# Side-chain replacements in a minibinder against a PaaI family thioesterase

The starting design is a 67-residue minibinder, two helices joined by a loop, that lies across the strands of a PaaI family thioesterase from Paraburkholderia.

Target sequence: MKPANQDHAFITRFLETPHTPLPVLSNPMAIALGTHIVAADPQQGRLELEFTPSETFVQGTGVLQGGAVAGMLDFAMAFSVLARLGDTGTCATVDLTTAFLRAAPAGRYRAIGEIVRSGKSIAFCRAELWKHDDARGPVATAMATFVASSS

Starting binder sequence: MSEEMREDLALIIAYRRDLDEHYDRLLAAGARGEYSPATVRAIEAKWRRASARLDEWIAQLAEELRR

In silico complex, binder last:
């Protein structure tokens, strides 16, 4: 019997009260990134996460590590896929291509993840990462391929 | 089995077009001066590599289906 996917449980809880941001406490990286689910639309394959990354991810010039930026984008896309799977469903990143467009200073961020196309076991996703209250454009974008297994 | 491969091939071909649309938008922003020339060159290199990988995957599935 497969164990329930702990990340999926937080998506399910968010959907019960969808106007209340929900902290993601299922894994240490999500905790360190200060991750909250703030919007989810599984039917459209879209999910939005908010982050306040800890100082651990900030480099000497006051900008976030590229790995943290990529991680925030990956979480948003992966959660978009998980939201369409059953509670024992899993997905794994096959590749992740990040375009770093602007410096990402320390602070609060929003990632918008969405499924671009999906089949039975493959999902192609994209994401944008925006600094909170900055309408100039995203600091980074990503495209990724996931393999998925449902319950 | 060949039905699943045909579905995967169609999915990847459609996504190959989505990839071009994504990078076309990024490069349009670059042409407007929104990014440094080094960033624009990096975006073009990423597009080339991602495209080549998908084209290789498409060719591989198409070859398998001809058997």
């Amino acid at each position: 019997m497969k164990p329930a996917n702990q990340d999926h449980a937080f998506i399910t809880r968010f959907l019960e009260t969808p106007h209340t941001p929900l902290p993601v406490l299922s894994n240490p990286m999500a905790i360190a990134l200060g991750t909250h689910i703030v919007a989810a639309d599984p039917q459209q394959g879209r999910l939005e996460l908010e982050f306040t990354p800890s100082e651990t991810f900030v480099q000497g010039t006051g900008v976030l590590q590229g790995g943290a930026v990529a991680g925030m984008l990956d979480f948003a896309m992966a959660f978009s896929v998980l939201a369409r799977l059953g509670d024992t469903g899993t997905c794994a990143t096959v590749d992740l291509t990040t375009a770093f467009l602007r410096a990402a200073p320390a602070g609060r961020y929003r990632a918008i993840g969405e499924i671009v196309r999906s089949g039975k076991s493959i999902a192609f996703c994209r994401a944008e990462l925006w600094k909170h209250d900055d309408a100039r454009g995203p600091v980074a974008t990503a495209m990724a391929t996931f393999v998925a297994s449902s319950s | 089995m060949s039905e699943e491969m045909r579905e995967d091939l169609a999915l990847i071909i459609a996504y190959r077009r989505d990839l071009d649309e994504h990078y076309d938008r990024l490069l349009a922003a670059g042409a407007r001066g929104e990014y440094s020339p080094a960033t624009v060159r990096a975006i073009e290199a990423k597009w080339r590599r991602a495209s080549a990988r998908l084209d290789e995957w498409i060719a591989q599935l198409a070859e398998e289906l001809r058997r």

On the binder's first helix, Leu11, Ile12, Tyr15, Leu19 and His22 cover a patch around the target's Phe124 and Met143. Binder Leu26, Tyr35 and Ile43 gather around target Leu101, and Trp57 rests on target Ile122 and Phe124. Salt bridges join binder Asp18 to target Arg117 and binder Arg53 to target Asp95.

All structures and binding changes here come from calculation, not experiment. Every replacement is in the binder, and each mutant is built from and compared with the best design so far, called the reference.

## Y15L

What happens when leucine takes the place of Tyr15?

Predicted binding is weaker. The tyrosine lies against target Phe124 and Met143, whereas the mutant cannot be placed reliably. Leucine is hydrophobic too, but probably lacks the broad face needed to cover this patch.

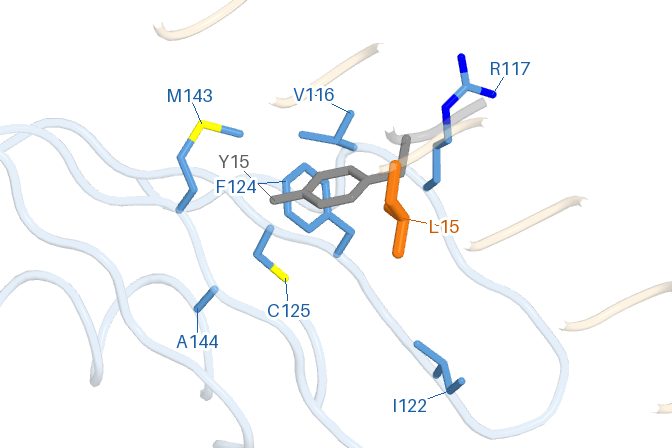
Y15L beside target Phe124 and Met143, with the old side chain gray, the new one orange and target residues blue. Here and below, any dashes link polar atoms that lie close in one sampled model; only those that persist from model to model count as bonds in the text.

## Y35I

How does isoleucine fare at Tyr35, in the binder's loop?

Y35I is predicted to weaken binding. Tyr35 touches target Leu101, and without it the binder's position becomes uncertain. A shorter, branched side chain may not reach that far from the loop.

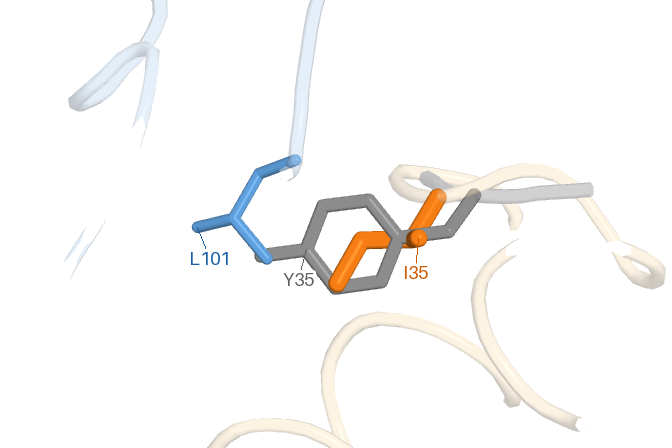
Y35I next to target Leu101.

## Y15H, D18N, K46E and R53E

What follows from changing one ring and three charges?

The calculation disfavors this mutant and gives no dependable pose. It alters the ring on target Phe124 and Met143, the charges paired with target Arg117 and Asp95, and Lys46, which hydrogen-bonds to the backbone of target Thr98. Glu53 could repel Asp95, but the four effects cannot be separated.

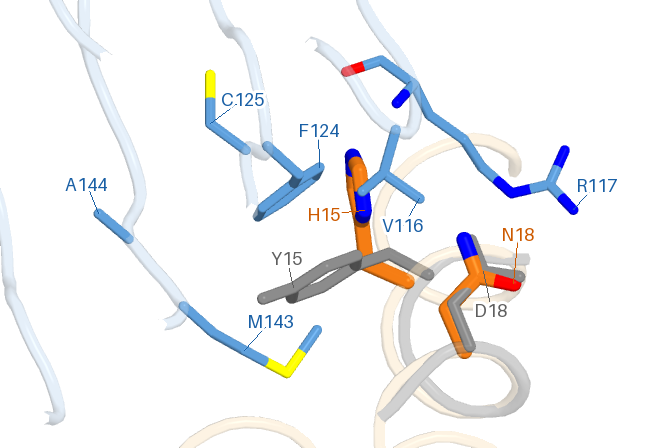
Y15H and D18N laid onto the reference pose, near target Arg117, Phe124 and Met143.

## L11Y

What does tyrosine do in place of Leu11?

This mutant is expected to be a weaker binder. Leu11 nestles among target Arg117, Ser118, Ile122 and Phe124. No clear arrangement emerges with tyrosine, whose rigid ring may fit that space poorly.

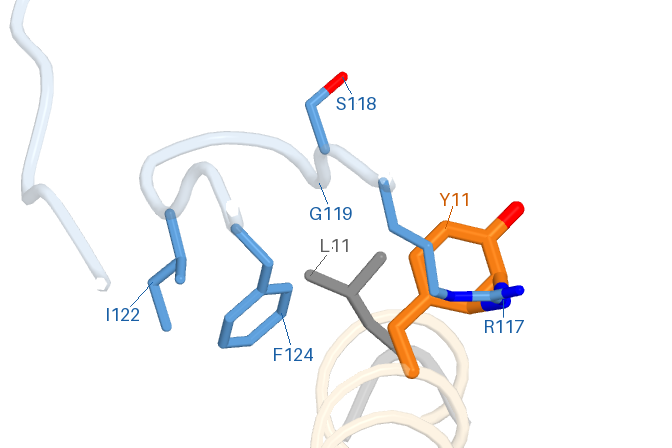
L11Y among target Arg117, Ser118, Ile122 and Phe124.

## L11F, D18S, H22Y and T39F

How do three aromatic replacements and a serine work together?

They are computed to be unfavorable, and the docking is uncertain. Position 11 again receives a ring, while Ser18 lacks the charge to pair with target Arg117. Bulk is also added at His22, which meets target Thr141 and Met143, and at Thr39, which grazes target Phe100. Any of these could contribute.

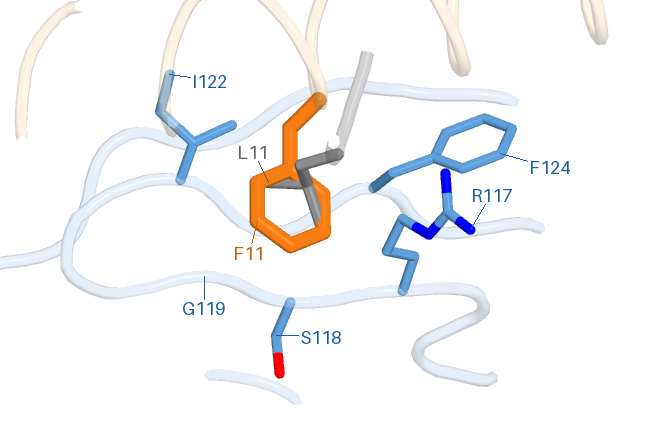
L11F beside target Ser118, Ile122 and Phe124.

## A42S

What comes of adding a hydroxyl at Ala42, on the second helix?

Predicted binding is much stronger, and this mutant becomes the reference. Neither alanine nor serine touches the target consistently, so direct contact does not explain the gain. Elsewhere, binder His22 and Arg53 gain hydrogen bonds to target Thr141 and Thr97, and Asp8 meets target Ile122, while Arg53 loses its salt bridge. The helices may settle a little differently.

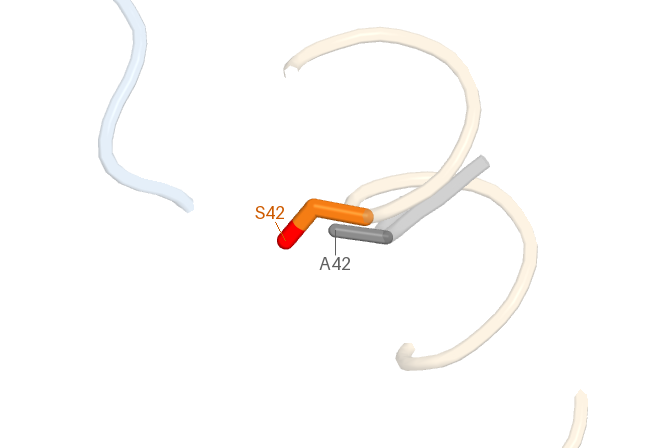
A42S, with no target residue close enough to be drawn.

## Y15L, L19H, H22E and E34Q

How does the binder respond to these changes in its first helix and loop?

They are predicted to weaken binding greatly, leaving no trustworthy pose. Tyr15, Leu19 and His22 all contact target Met143, so a smaller residue and two polar ones plausibly cover it less well. Glu34 only brushes target Arg102. Of the four, just Y15L has been disfavored on its own.

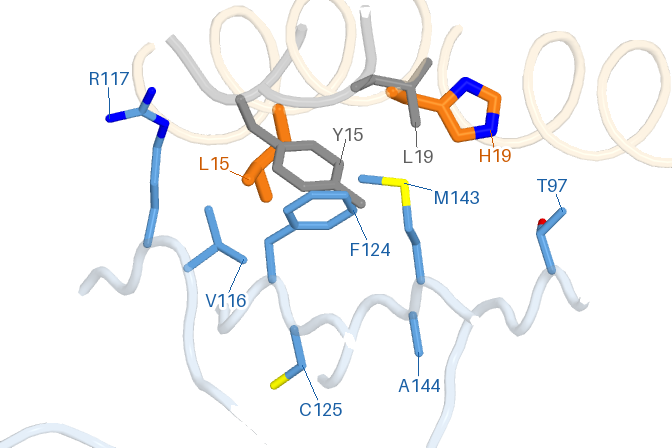
Y15L and L19H near target Phe124 and Met143.

## A14I

What is the effect of enlarging Ala14 to isoleucine?

A14I is strongly disfavored by the calculation. Both residues touch target Arg117, but binder Leu11 now loses contact with target Arg117, Ile122 and Phe124. The added bulk may prop the helix away, a cost apparently not repaid by a new hydrogen bond from binder Glu4 to target Ser121.

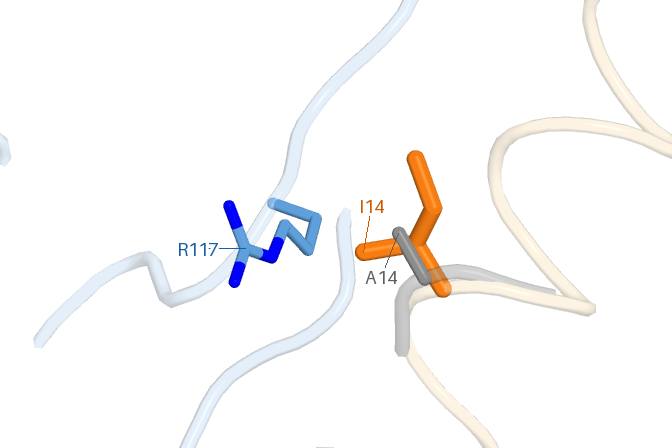
A14I against target Arg117.

## D8N, I12T, Y15F and T39V

What do four replacements of broadly similar size achieve?

Together they are predicted to strengthen binding, and all four enter the reference. Phe15 keeps the contacts with target Phe124 and Met143, suggesting that the tyrosine hydroxyl is dispensable. Thr12 still meets target Phe124, Val39 offers target Leu101 a fully nonpolar side chain, and Asn8 mostly withdraws from target Ile122.

Binder Arg53 regains its salt bridge and Glu4 hydrogen-bonds to target Ser121, although Leu11 and Asp18 lose some packing. No single replacement can take the credit.

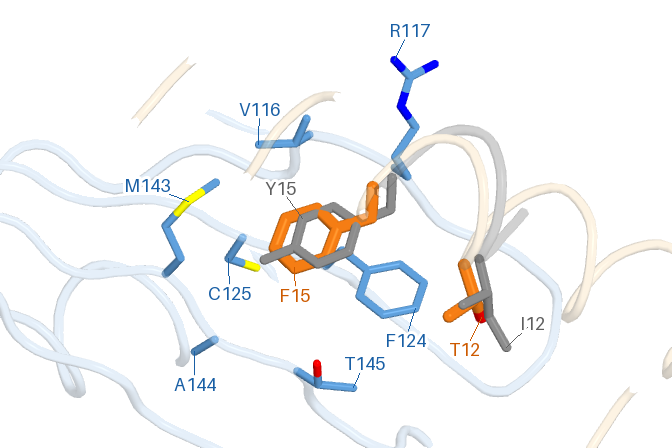
Y15F and I12T near target Phe124, Met143 and Thr145.

## I43L

Does it matter where the side chain branches at Ile43?

Predicted binding is essentially unchanged, so the reference keeps isoleucine. Leucine still meets target Leu101 and adds Ala99, while binder Lys46 loses contact with target Thr97. Either hydrophobic shape seems acceptable here.

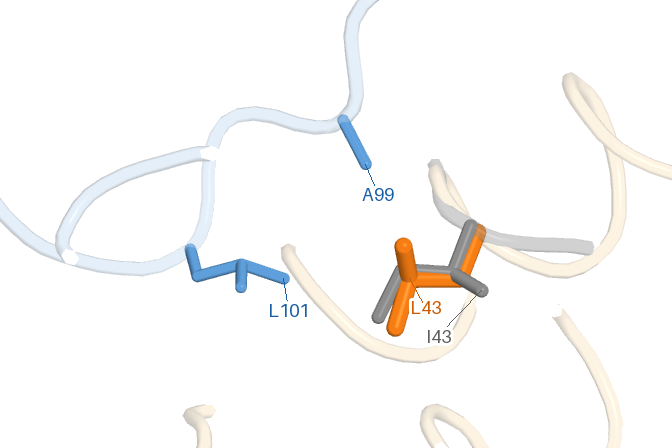
I43L beside target Ala99 and Leu101.

## A14G, R17A, R49Q and W57R

What results from these four changes, spread over both helices?

The mutant is expected to be a stronger binder and becomes the new reference. Gly14 forms a backbone hydrogen bond with target Arg117, perhaps because losing the methyl allows a closer approach. That would fit the result with isoleucine, though glycine is not tested alone.

Positions 17 and 49 have no lasting target contact before or after. Arg57 gives up tryptophan's contacts with target Ile122, Phe124 and Thr145, so these appear expendable in this combination.

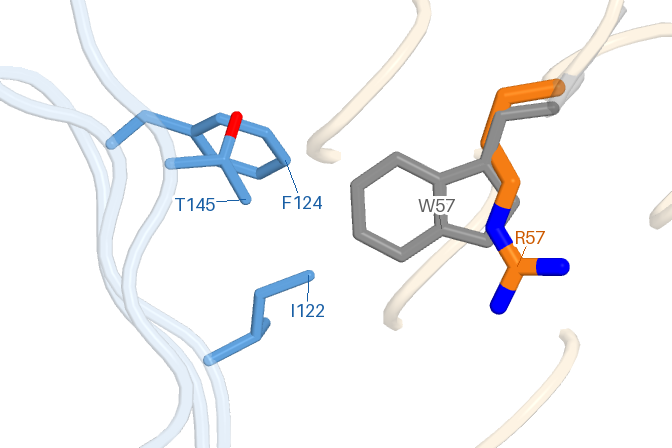
W57R near target Ile122, Phe124 and Thr145.

## L11V, T12N, F15D and E34D

How does the binder fare with this set, centered on the first helix?

Predicted binding is far weaker, with no well-defined complex. Leu11, Thr12 and Phe15 all touch target Phe124, and Asp15 would put a charge on that nonpolar surface. Shortening Glu34 may also break the salt bridge it now makes with target Arg102.

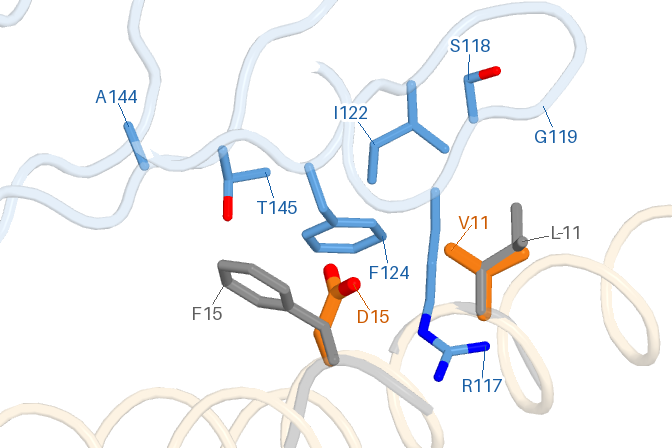
F15D and L11V laid onto the reference pose, near target Ile122 and Phe124.

## L11A, D18S, L19F and E34D

What happens when three side chains shrink and one grows?

The combination is computed to be very unfavorable. Ala11 still meets target Ser118 and Phe124, and Phe19 still meets target Met143. However, Ser18 and Asp34 lose the salt bridges to target Arg117 and Arg102, and Gly14 loses its hydrogen bond. New contacts from binder Glu4 and Asn8 to target Lys120 apparently do not compensate.

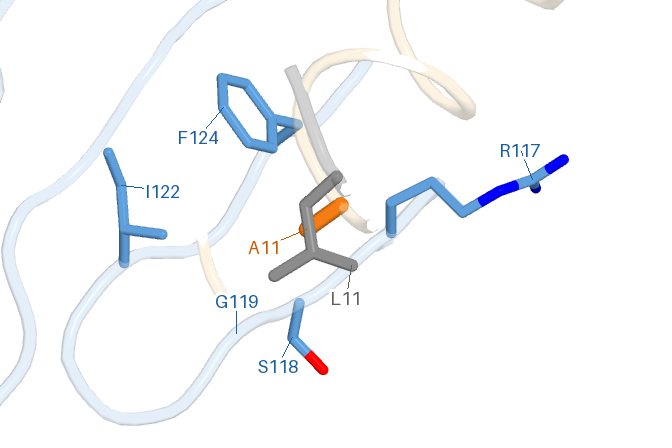
L11A facing target Ser118, Ile122 and Phe124.

## D18E

What does one more methylene do at Asp18?

D18E is predicted to weaken binding. Glutamate keeps the contact with target Val116 and the salt bridge to Arg117, and even adds a bridge to target Arg126. The contacts do not explain the decline, though a longer, more flexible side chain may cost more to hold in place.

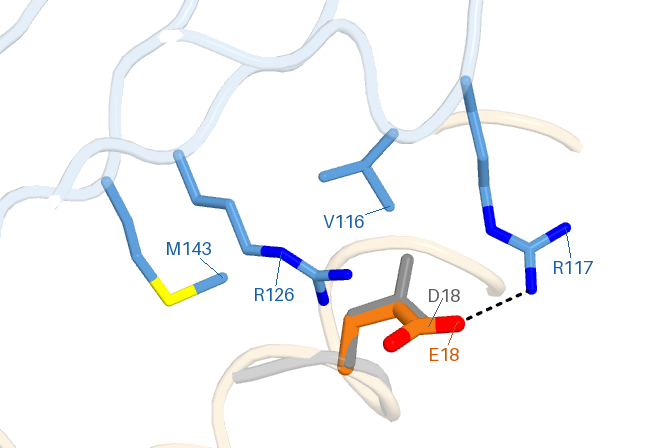
D18E among target Val116, Arg117 and Arg126.

## T12I, I43L, A50S and E64R

How does restoring Ile12 combine with three changes on the second helix?

The calculation strongly disfavors this mutant. Ile12 and Leu43 retain contact with target Phe124 and Leu101, and position 64 stays clear of the target. Ser50 scarcely reaches target Thr97, which alanine rested against, and binder Lys46 trades Thr97 for target Ala99. Looser packing at Thr97 may matter, but Lys46 also lost that contact with I43L alone, at no apparent cost.

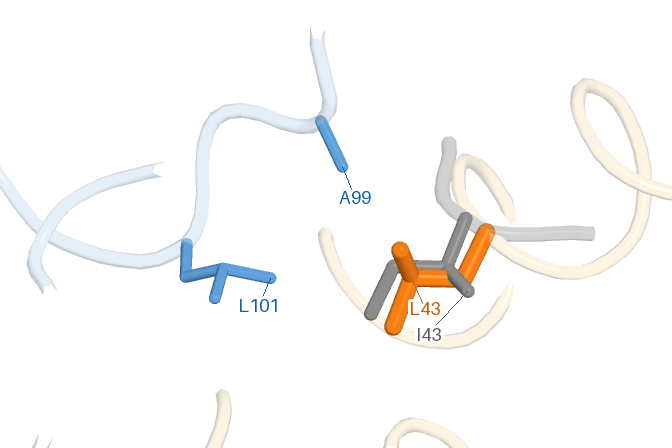
I43L near target Ala99 and Leu101.

## E7L, L26V, Y35A and I43L

What is the effect of these replacements, three of them around target Leu101?

This mutant is expected to be a much weaker binder. Val26 only grazes Leu101, Ala35 loses touch with the target, and binder Val39 slips off too, although Leu43 stays in contact. Binder Thr12 also leaves target Phe124, while position 7 remains peripheral. Thinning the cluster around Leu101 is a likely cause, consistent with Y35I.

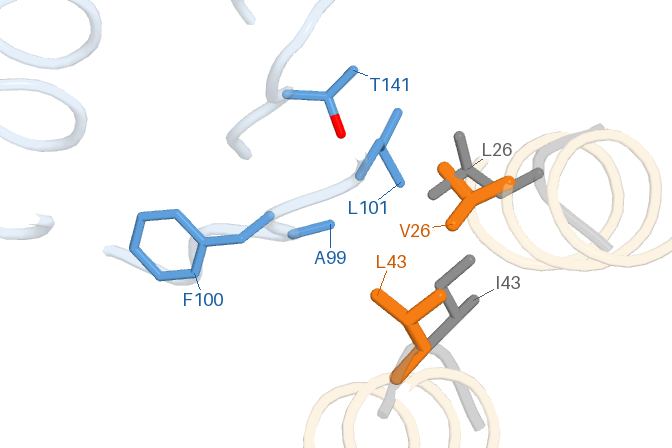
L26V and I43L near target Ala99, Leu101 and Thr141.

## L11M, F15I, L19M and L26I

What comes of exchanging four hydrophobic residues for other hydrophobic ones?

Predicted binding becomes much weaker. Met11 shifts off target Phe124 toward Arg117 and Ile122, and Ile15 loses target Met143, while Met19 and Ile26 keep their partners. Some new contacts form elsewhere, but binder Glu4 and His22 lose their hydrogen bonds and Thr12 leaves Phe124. Shape seems to matter as well as hydrophobicity.

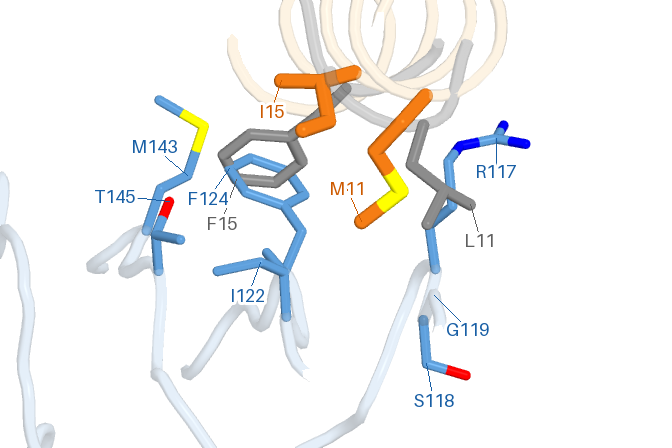
L11M and F15I near target Ile122, Phe124 and Met143.

## N8S, T12I, L26E and K46S

How do these changes along both helices turn out?

They are computed to be highly unfavorable, and the binding mode is unresolved. Glu26 would bring a charge to target Leu101, and Ser46 is probably too short to copy lysine's hydrogen bond to the backbone of target Thr98. The roles of Ser8 and Ile12, near target Ile122 and Phe124, cannot be singled out.

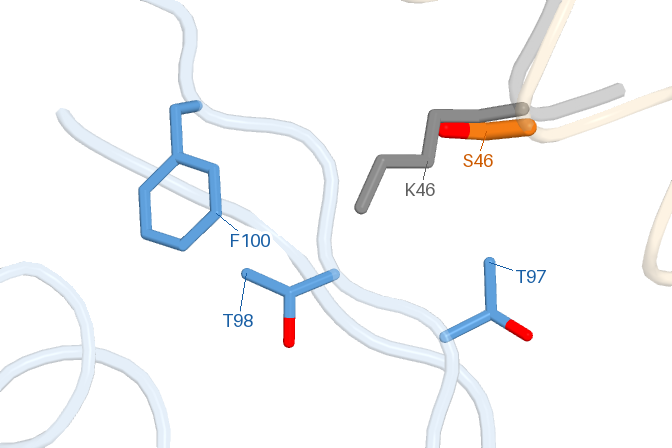
K46S near target Thr97, Thr98 and Phe100.

## What this target wants from a binder

The best design carries A42S, then D8N, I12T, Y15F and T39V, then A14G, R17A, R49Q and W57R. Its predicted binding is far stronger than that of the starting design, and its interface is modelled with confidence.

Final binder sequence: MSEEMRENLALTIGFRADLDEHYDRLLAAGARGEYSPAVVRSIEAKWRQASARLDERIAQLAEELRR

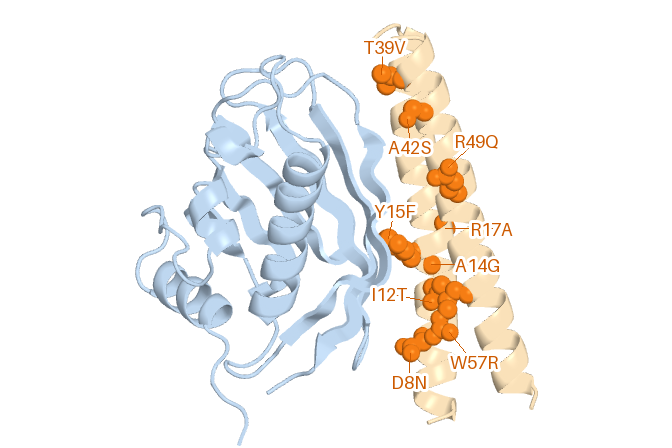
The final complex, with the target pale blue, the binder pale orange and side chains that differ from the start shown as orange spheres.

The predictions favor well-fitted cover for two hydrophobic patches. At target Phe124 and Met143, they favor binder Leu11, an aromatic six-membered ring at 15, and Leu19, flanked by Thr12 and His22. At target Leu101, they favor binder Leu26, Tyr35, Val39 and either isoleucine or leucine at 43. Position 14 does best when small, and Ser42 helps for reasons that remain unclear.

Polar contacts frame these patches in the best model. Binder Asp18, Glu34 and Arg53 pair with target Arg117, Arg102 and Asp95, while Glu4, His22 and Lys46 hydrogen-bond to target Ser121, Thr141 and the Thr98 backbone.

The clearest things to avoid, each disfavored by the calculation on its own, are tyrosine at 11, isoleucine at 14 or 35, leucine at 15 and glutamate at 18. Putting charges on the hydrophobic patches or removing salt bridges also looks unfavorable, though that evidence comes only from combined replacements.